Minibinder mutations against an HNH endonuclease family protein

The target is an HNH endonuclease family protein from Streptosporangiaceae.

Target sequence: MRRNAACHPIKGVWYSPYDGKLLKSVKQVDVDHIVPLAYAWRSGAARWSQARRRAFANDLTRPELIVVSHSANIAKGGQGPQSWRPPRRSFWCRYATSWITVKYHYRLFVTRKEKAALLNMLRTCKR

Starting binder: MSDSNRILDPNMSEPMIFFRALEGDYKQLKAKKKRSDDEKDEMKELKRDMKKMAKKNSELKSLYKKLF

The predicted pose of the binder on its target:
């Protein structure tokens, strides 16, 4: 979502980077955790303090939170990149780098299948 | 359905936020017509983790009992 200096949405529409949809209602928009909460739990967050898990869930500094279409968010659910990726291929580089940035910062485990999917998506990044 | 992937409820406690996320993933896997061995193992792990959370929190214990 693009913001102006007054913190109002531009012209009452939202653009979903996951699927490229233009959304005209707040009911069609979700805030998604790029690394899903349940996925993080299984990757090591279960062992964190409550304060660290809350910081993860509400992190505005790392690229964990993103505004997307409700339909794409539901399709994603709690899946990792080996099972689901944004349908919009032009977003793959940003999605993969965001995923990696978040997991690196929080020292979360990356499985072999997860890594393979991330590397595949990173091939779409420009040098 | 992972409600944690929607707009966050500002009144929801951290233990509830994560429990609802695990519950959502469990329900999504359970609703599948067929599940891989990896998915069956994931469901077992989700249930085990939700049970551990429920032991530490009476509100979650009630939710766990309703789910299982």
């Amino acid at each position: 979502m693009r913001r102006n200096a007054a913190c109002h949405p531009i012209k009452g529409v939202w653009y979903s980077p996951y699927d490229g949809k233009l959304l005209k209602s707040v009911k069609q928009v979700d805030v998604d955790h790029i690394v899903p909460l349940a996925y993080a739990w299984r990757s090591g967050a279960a062992r964190w303090s409550q304060a660290r898990r809350r910081a993860f869930a509400n992190d505005l500094t790392r690229p964990e939170l993103i505004v997307v279409s409700h339909s794409a968010n539901i399709a994603k659910g709690g899946q990792g990149p080996q099972s689901w990726r944004p349908p919009r291929r032009s977003f793959w580089c940003r999605y993969a780098t965001s995923w990696i940035t978040v997991k690196y910062h929080y020292r979360l485990f990356v499985t072999r299948k997860e890594k393979a999917a991330l590397l595949n998506m990173l091939r779409t990044c420009k040098r | 359905m992972s409600d944690s992937n929607r707009i966050l409820d500002p009144n929801m406690s951290e233990p509830m936020i994560f429990f609802r996320a695990l519950e959502g993933d469990y329900k999504q896997l359970k609703a599948k017509k067929k599940r891989s061995d990896d998915e069956k193992d994931e469901m077992k792990e989700l249930k085990r983790d939700m049970k551990k959370m429920a032991k530490k929190n009476s509100e979650l214990k009630s939710l766990y009992k309703k789910l299982f």

All structures and changes in binding described here come from prediction, with nothing measured.

The first candidate is A21T, in the binder's first helix, and computed binding goes down sharply. Ala21 rests against the target's Leu37 and Ala38, whereas the threonine variant cannot be placed reliably on the target. A branched, polar side chain may be too much for this close hydrophobic contact.

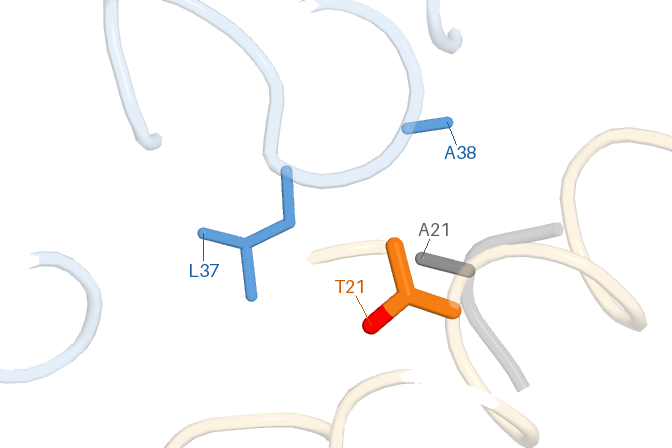
A21T beside the target's Leu37 and Ala38, with the old side chain gray, the new one orange and target residues blue. These views use one predicted model apiece and draw its polar contacts as dashes; the text counts only contacts that most of the models share.

With F18W, also in the first helix, computed binding goes up by a large margin. Phe18 lies against the target's Leu37, Trp41 and Arg53. Tryptophan keeps these contacts, reaches Ala40, Ala45 and Phe56, and hydrogen bonds to the backbone of Arg53. The larger ring probably fills this hydrophobic site more completely while adding a donor that phenylalanine lacks. F18W is carried forward.

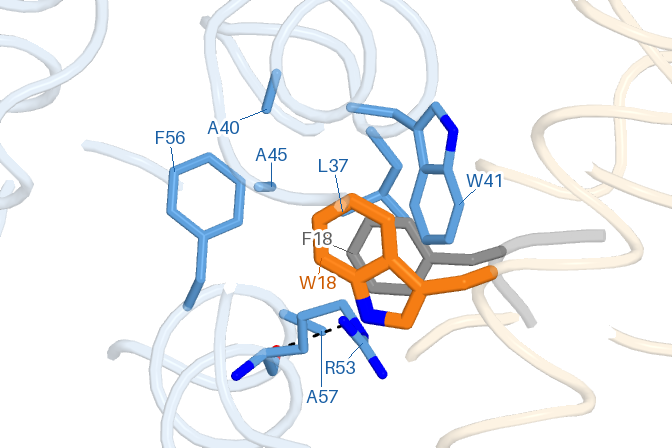
F18W among the target's Leu37, Ala40, Trp41, Ala45, Arg53 and Phe56.

Farther along that helix, D25R makes computed binding go up greatly. Asp25 touches the target's Ala38 and forms a salt bridge with its Arg42. Arginine keeps Ala38 and extends to Gly78, while the binder's Gln28 gains a hydrogen bond to the Gly78 backbone. Engaging this target loop seems to outweigh trading a salt bridge for two nearby positive charges. The running best now carries F18W/D25R.

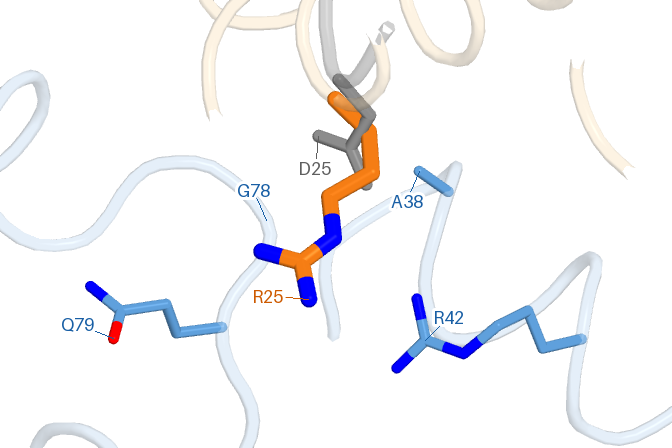
D25R with the target's Ala38, Arg42, Gly78 and Gln79.

N5S/E14Q/E42G changes the N-terminal loop, the first helix and the second helix, respectively, and computed binding goes down. Ser5 only grazes the target's Val31, where Asn5 hydrogen bonded to His70. Gln14 keeps contact with Arg54 but gives up Gln50 and the salt bridge to Arg53. Gly42 cannot pair with the target's Arg42, although the binder's Glu45 steps in. The binder's Trp18 also loses its hydrogen bond. No single mutation can be blamed, and the set is dropped.

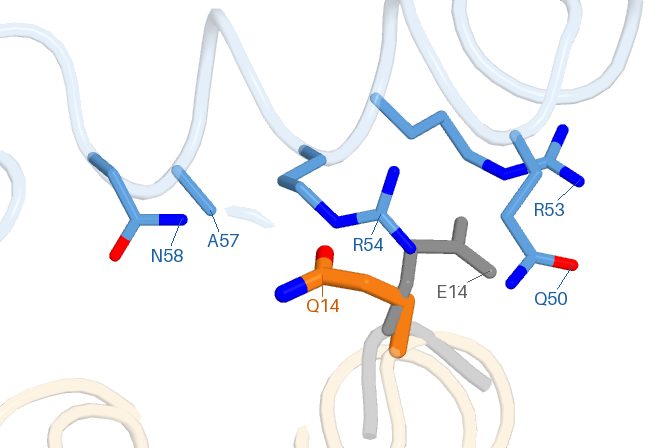
E14Q near the target's Gln50, Arg53 and Arg54.

Computed binding goes down steeply with E42P. The binder's Glu42 lies against the target's Arg42 in a salt bridge; proline hardly reaches it, and the binder shifts on the target. Besides removing the charge, proline probably disturbs the second helix.

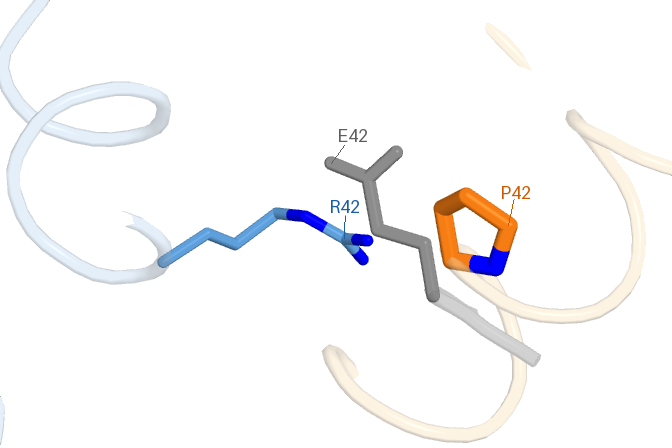
E42P opposite the target's Arg42.

The next candidate is R25Q, for which computed binding goes far down. Glutamine keeps the contacts with the target's Ala38 and Gly78, adds a hydrogen bond to the Gly78 backbone and removes the like charge beside Arg42. These changes look favorable, so the contacts do not explain the loss. Arg25 stays.

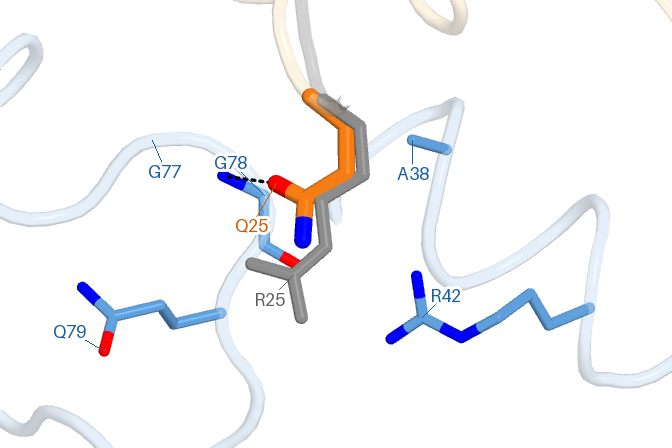
R25Q with the target's Ala38, Arg42 and Gly78.

D49F, in the second helix, sends computed binding down a long way. Asp49 both touches the target's Trp41 and hydrogen bonds to it. Phenylalanine sits against Trp41 and Ala46 but cannot accept that bond. Even with a new salt bridge from the binder's Glu45 to the target's Arg42, extra hydrophobic contact appears to be a poor substitute for the polar partner.

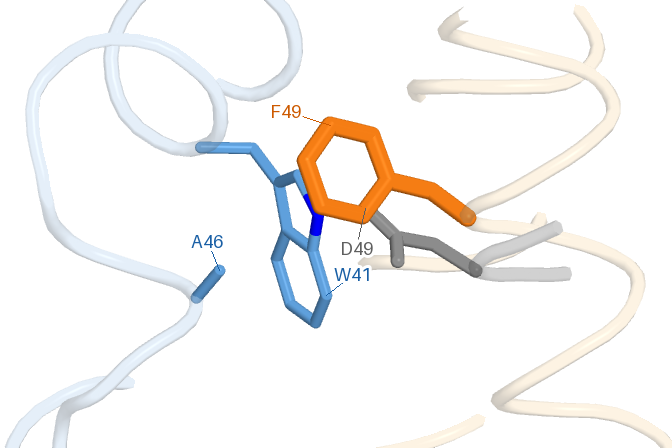
D49F beside the target's Trp41 and Ala46.

For A21V, computed binding goes down heavily. In the running best, Ala21 touches the target's Leu37; valine touches Ala38 too, but the binder moves. Its Ser4 and Ile7 pick up contacts, while Trp18 loses the target's Ala40 and Ala45, and Glu14 no longer lies against Arg53. Valine is nonpolar, so this suggests that bulk, more than polarity, is the problem at position 21.

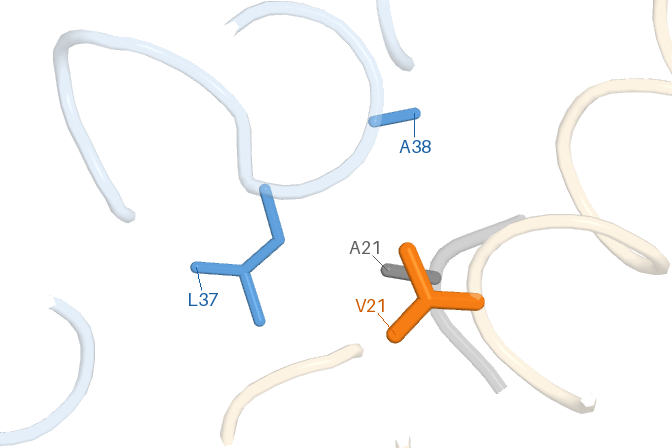
A21V against the target's Leu37 and Ala38.

One residue along, L22S makes computed binding go down drastically. Leu22 covers the target's Ala38 and Trp41, and with serine no dependable binding arrangement emerges. A small polar side chain presumably leaves this hydrophobic surface poorly covered.

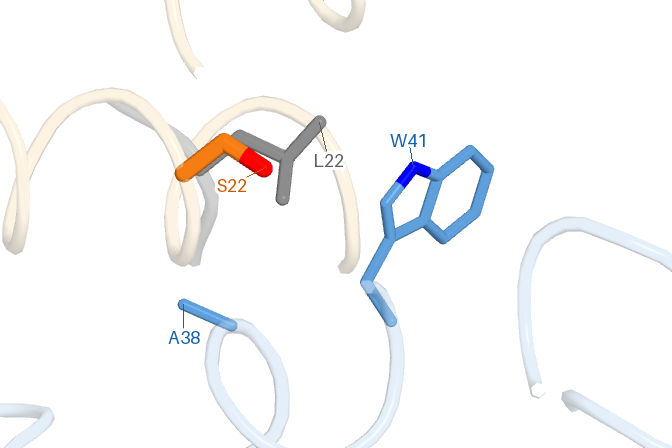
L22S next to the target's Ala38 and Trp41.

When E14Y is tried in the first helix, computed binding goes down. Glu14 contacts the target's Gln50, Arg53 and Arg54, with a salt bridge to Arg53. Tyrosine keeps Arg54 and turns toward Ala57 and Asn58, hydrogen bonding to the latter. The new contacts apparently do not repay the loss of a negative charge beside the arginines, which fits the earlier candidate containing Gln14.

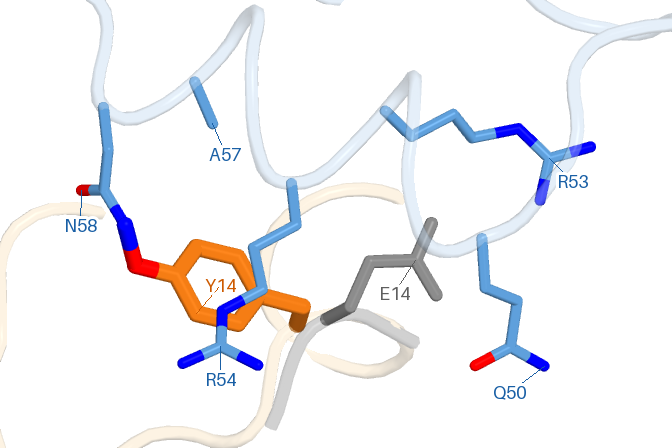
E14Y with the target's Gln50, Arg53, Arg54, Ala57 and Asn58.

S4E, in the N-terminal loop, leaves computed binding about level. Ser4 only brushes the target's Val31, and glutamate finds no lasting partner, though the binder's placement shifts. The running best is retained.

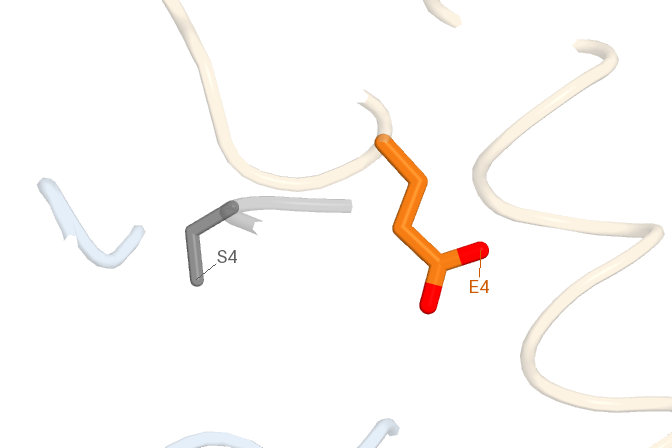
S4E, with the old binder overlaid on the new pose and no target residue close enough to draw.

With S4D, computed binding is again essentially unchanged. The shorter acid likewise gives up the faint contact with the target's Val31 and makes no steady replacement. Position 4 seems to contribute little, and serine stays.

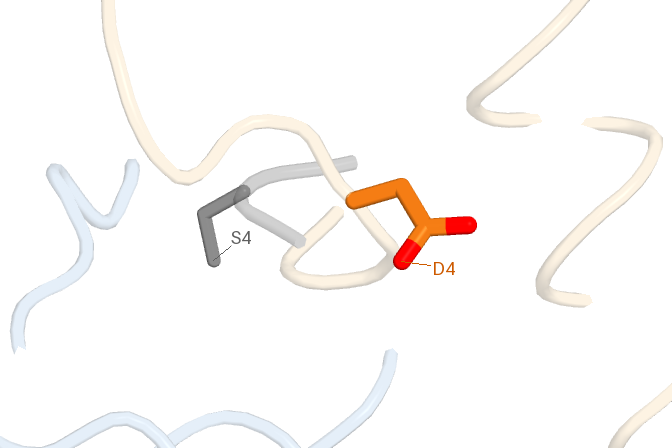
S4D, with the old binder overlaid on the new pose and no target residue within drawing range.

The candidate S4H/W18Q/R25Y combines a loop mutation with two in the first helix, and computed binding goes down severely. No reliable complex is predicted. The set replaces both Trp18, seated against the target's Leu37, Trp41 and Phe56, and Arg25, which reaches Gly78. These are likelier causes than the peripheral position 4, but their effects cannot be separated.

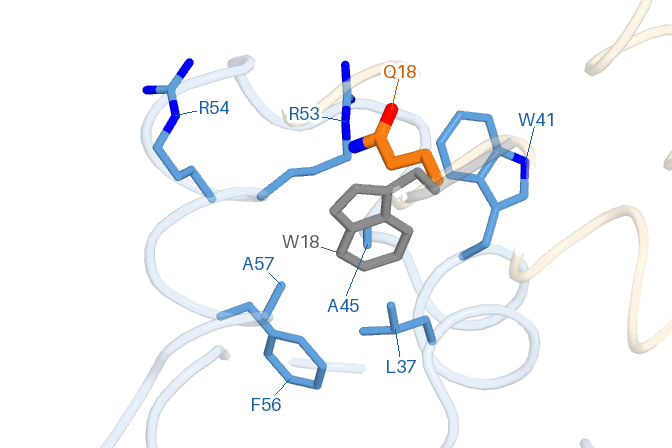
W18Q, overlaid on the earlier design's pose, near the target's Leu37, Trp41, Arg53 and Phe56.

On its own, W18R drives computed binding far down. The binder has no convincing placement once tryptophan leaves its site. Arginine is long, but it lacks the broad aromatic surface and would bring a positive charge among hydrophobic residues and close to the target's Arg53.

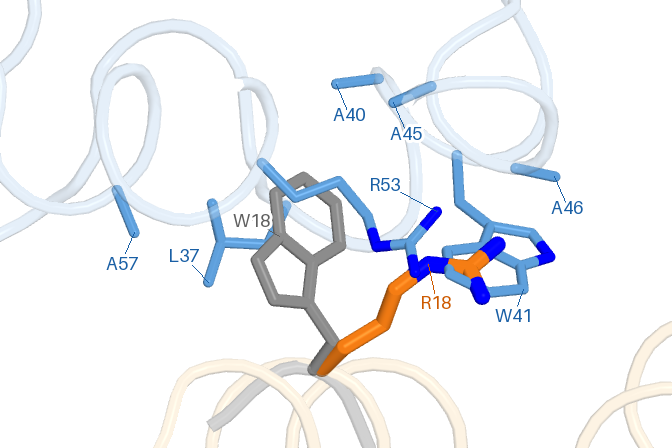
W18R, overlaid on the earlier design's pose, among the target's Leu37, Ala40, Trp41, Ala45 and Arg53.

Next is M12A/A21G/N57Y, with two loop mutations and one in the first helix, and computed binding goes up. Position 12 has no steady target contact before or after. Gly21 only skims the target's Leu37 and Ala38, and Tyr57 lightly touches Gln50, where Asn57 had no regular partner. The binder resettles: its Arg6 gains a salt bridge to the target's Asp30 and a hydrogen bond to the Lys27 backbone, and its Arg25 no longer crowds the target's Arg42. Glycine may make room for this movement, but no candidate isolates it. All three mutations join the running best.

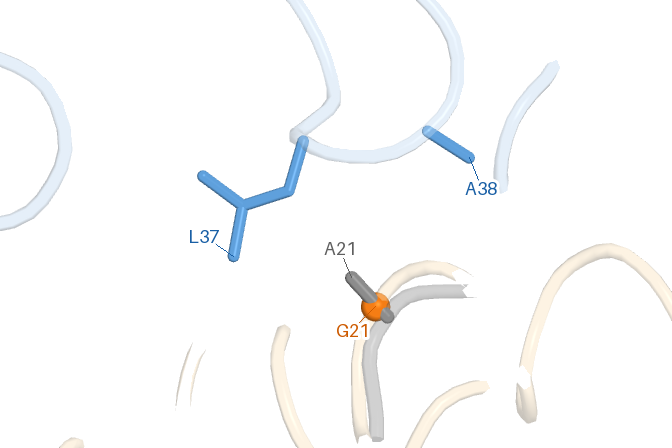
A21G beside the target's Leu37 and Ala38.

From this design, G21L makes computed binding go down sharply. Glycine leaves the target's Leu37 and Ala38 almost untouched, and with leucine the prediction finds no trustworthy complex. As with threonine and valine, the likely reason is too little room between the helices.

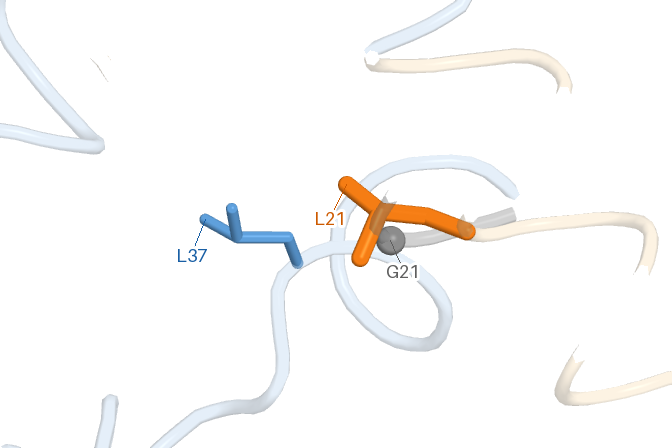
G21L next to the target's Leu37.

Computed binding also goes far down for R6L/G21L/Y57Q, which adds two loop mutations to that leucine. The binder again cannot be placed with confidence. Leu6 cannot make the salt bridge that Arg6 forms with the target's Asp30, and Gln57 replaces a tyrosine only lightly touching Gln50. Since G21L alone has a similar effect, this says little about the other two.

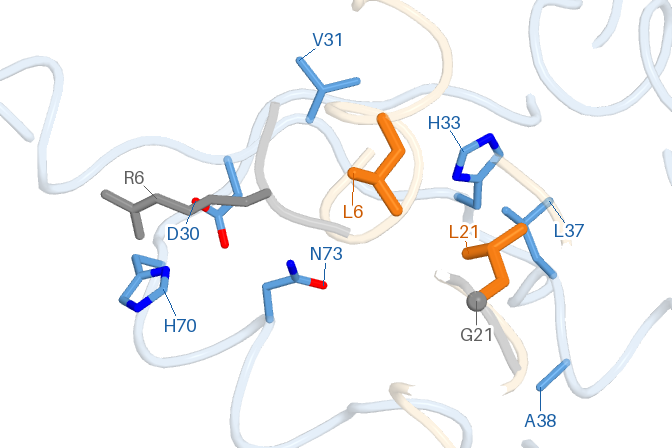
R6L and G21L, overlaid on the earlier design's pose, with the target's Asp30, Val31, Leu37, Ala38 and His70.

E42D shortens the acid in the second helix, and computed binding goes down. Aspartate keeps the salt bridge with the target's Arg42 but no longer lies along its side chain, and the binder's Arg6 loses its hydrogen bond to the Lys27 backbone. Glutamate's length seems to matter as well as its charge.

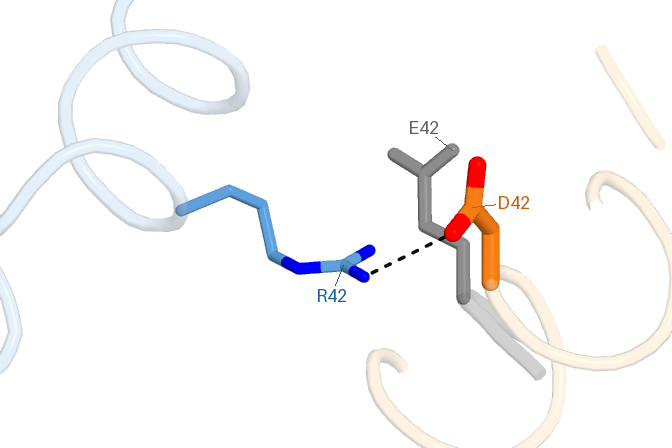
E42D facing the target's Arg42.

With R6A, in the N-terminal loop, computed binding holds roughly steady. Arg6 pairs with the target's Asp30 and hydrogen bonds to His70 and the backbones of Lys27 and Val31; alanine keeps none of this. The binder's Ser4 gains a hydrogen bond to the Val31 backbone, which may partly compensate, while its Arg25 again nears the target's Arg42. Arg6 stays, although its contacts appear dispensable.

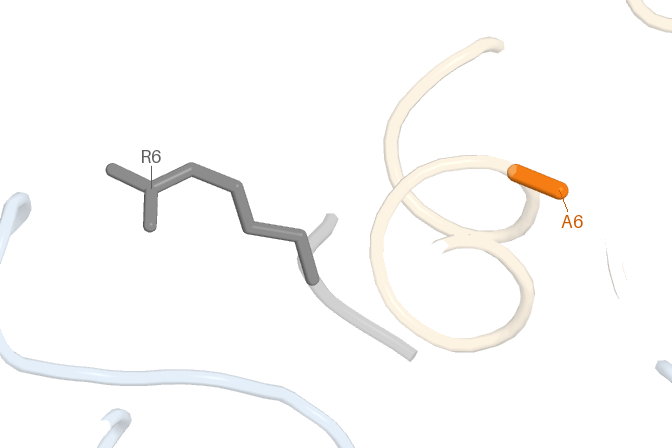
R6A, with the old binder overlaid on the new pose and no target residue near enough to show.

The best design overall is M12A/F18W/A21G/D25R/N57Y. Its computed binding is far above that of the starting binder, and its interface is predicted with confidence.

Final binder: MSDSNRILDPNASEPMIWFRGLEGRYKQLKAKKKRSDDEKDEMKELKRDMKKMAKKYSELKSLYKKLF

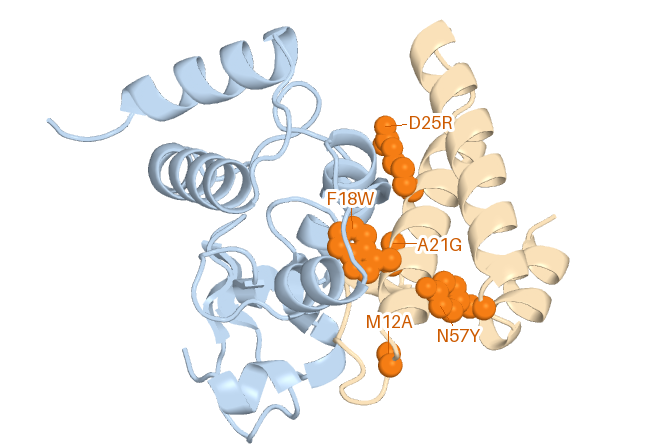
The whole final complex, with the target pale blue, the binder pale orange and side chains that differ from the start as orange spheres.

The predictions favor a binder built around the target's hydrophobic patch at Leu37, Ala38 and Trp41. Binder position 18 does best with tryptophan, which reaches Phe56 and hydrogen bonds to the Arg53 backbone. Leucine at 22 covers Ala38 and Trp41, helped at Trp41 by the untested Met53. Position 21 should stay as small as alanine or glycine. Arginine is preferred at 25, reaching toward the target's Gly78 loop, though its advantage over glutamine is unexplained.

Around this core, the predictions favor acidic side chains on the binder: Glu14 for the target's Arg53, Glu42 for its Arg42, and Asp49 as a hydrogen bond acceptor for its Trp41. Binder positions 4 and 6 look tolerant. The changes to avoid are added bulk at 21, arginine at 18, serine at 22, proline or a shorter acid at 42, and aromatic rings in place of the acids at 14 and 49.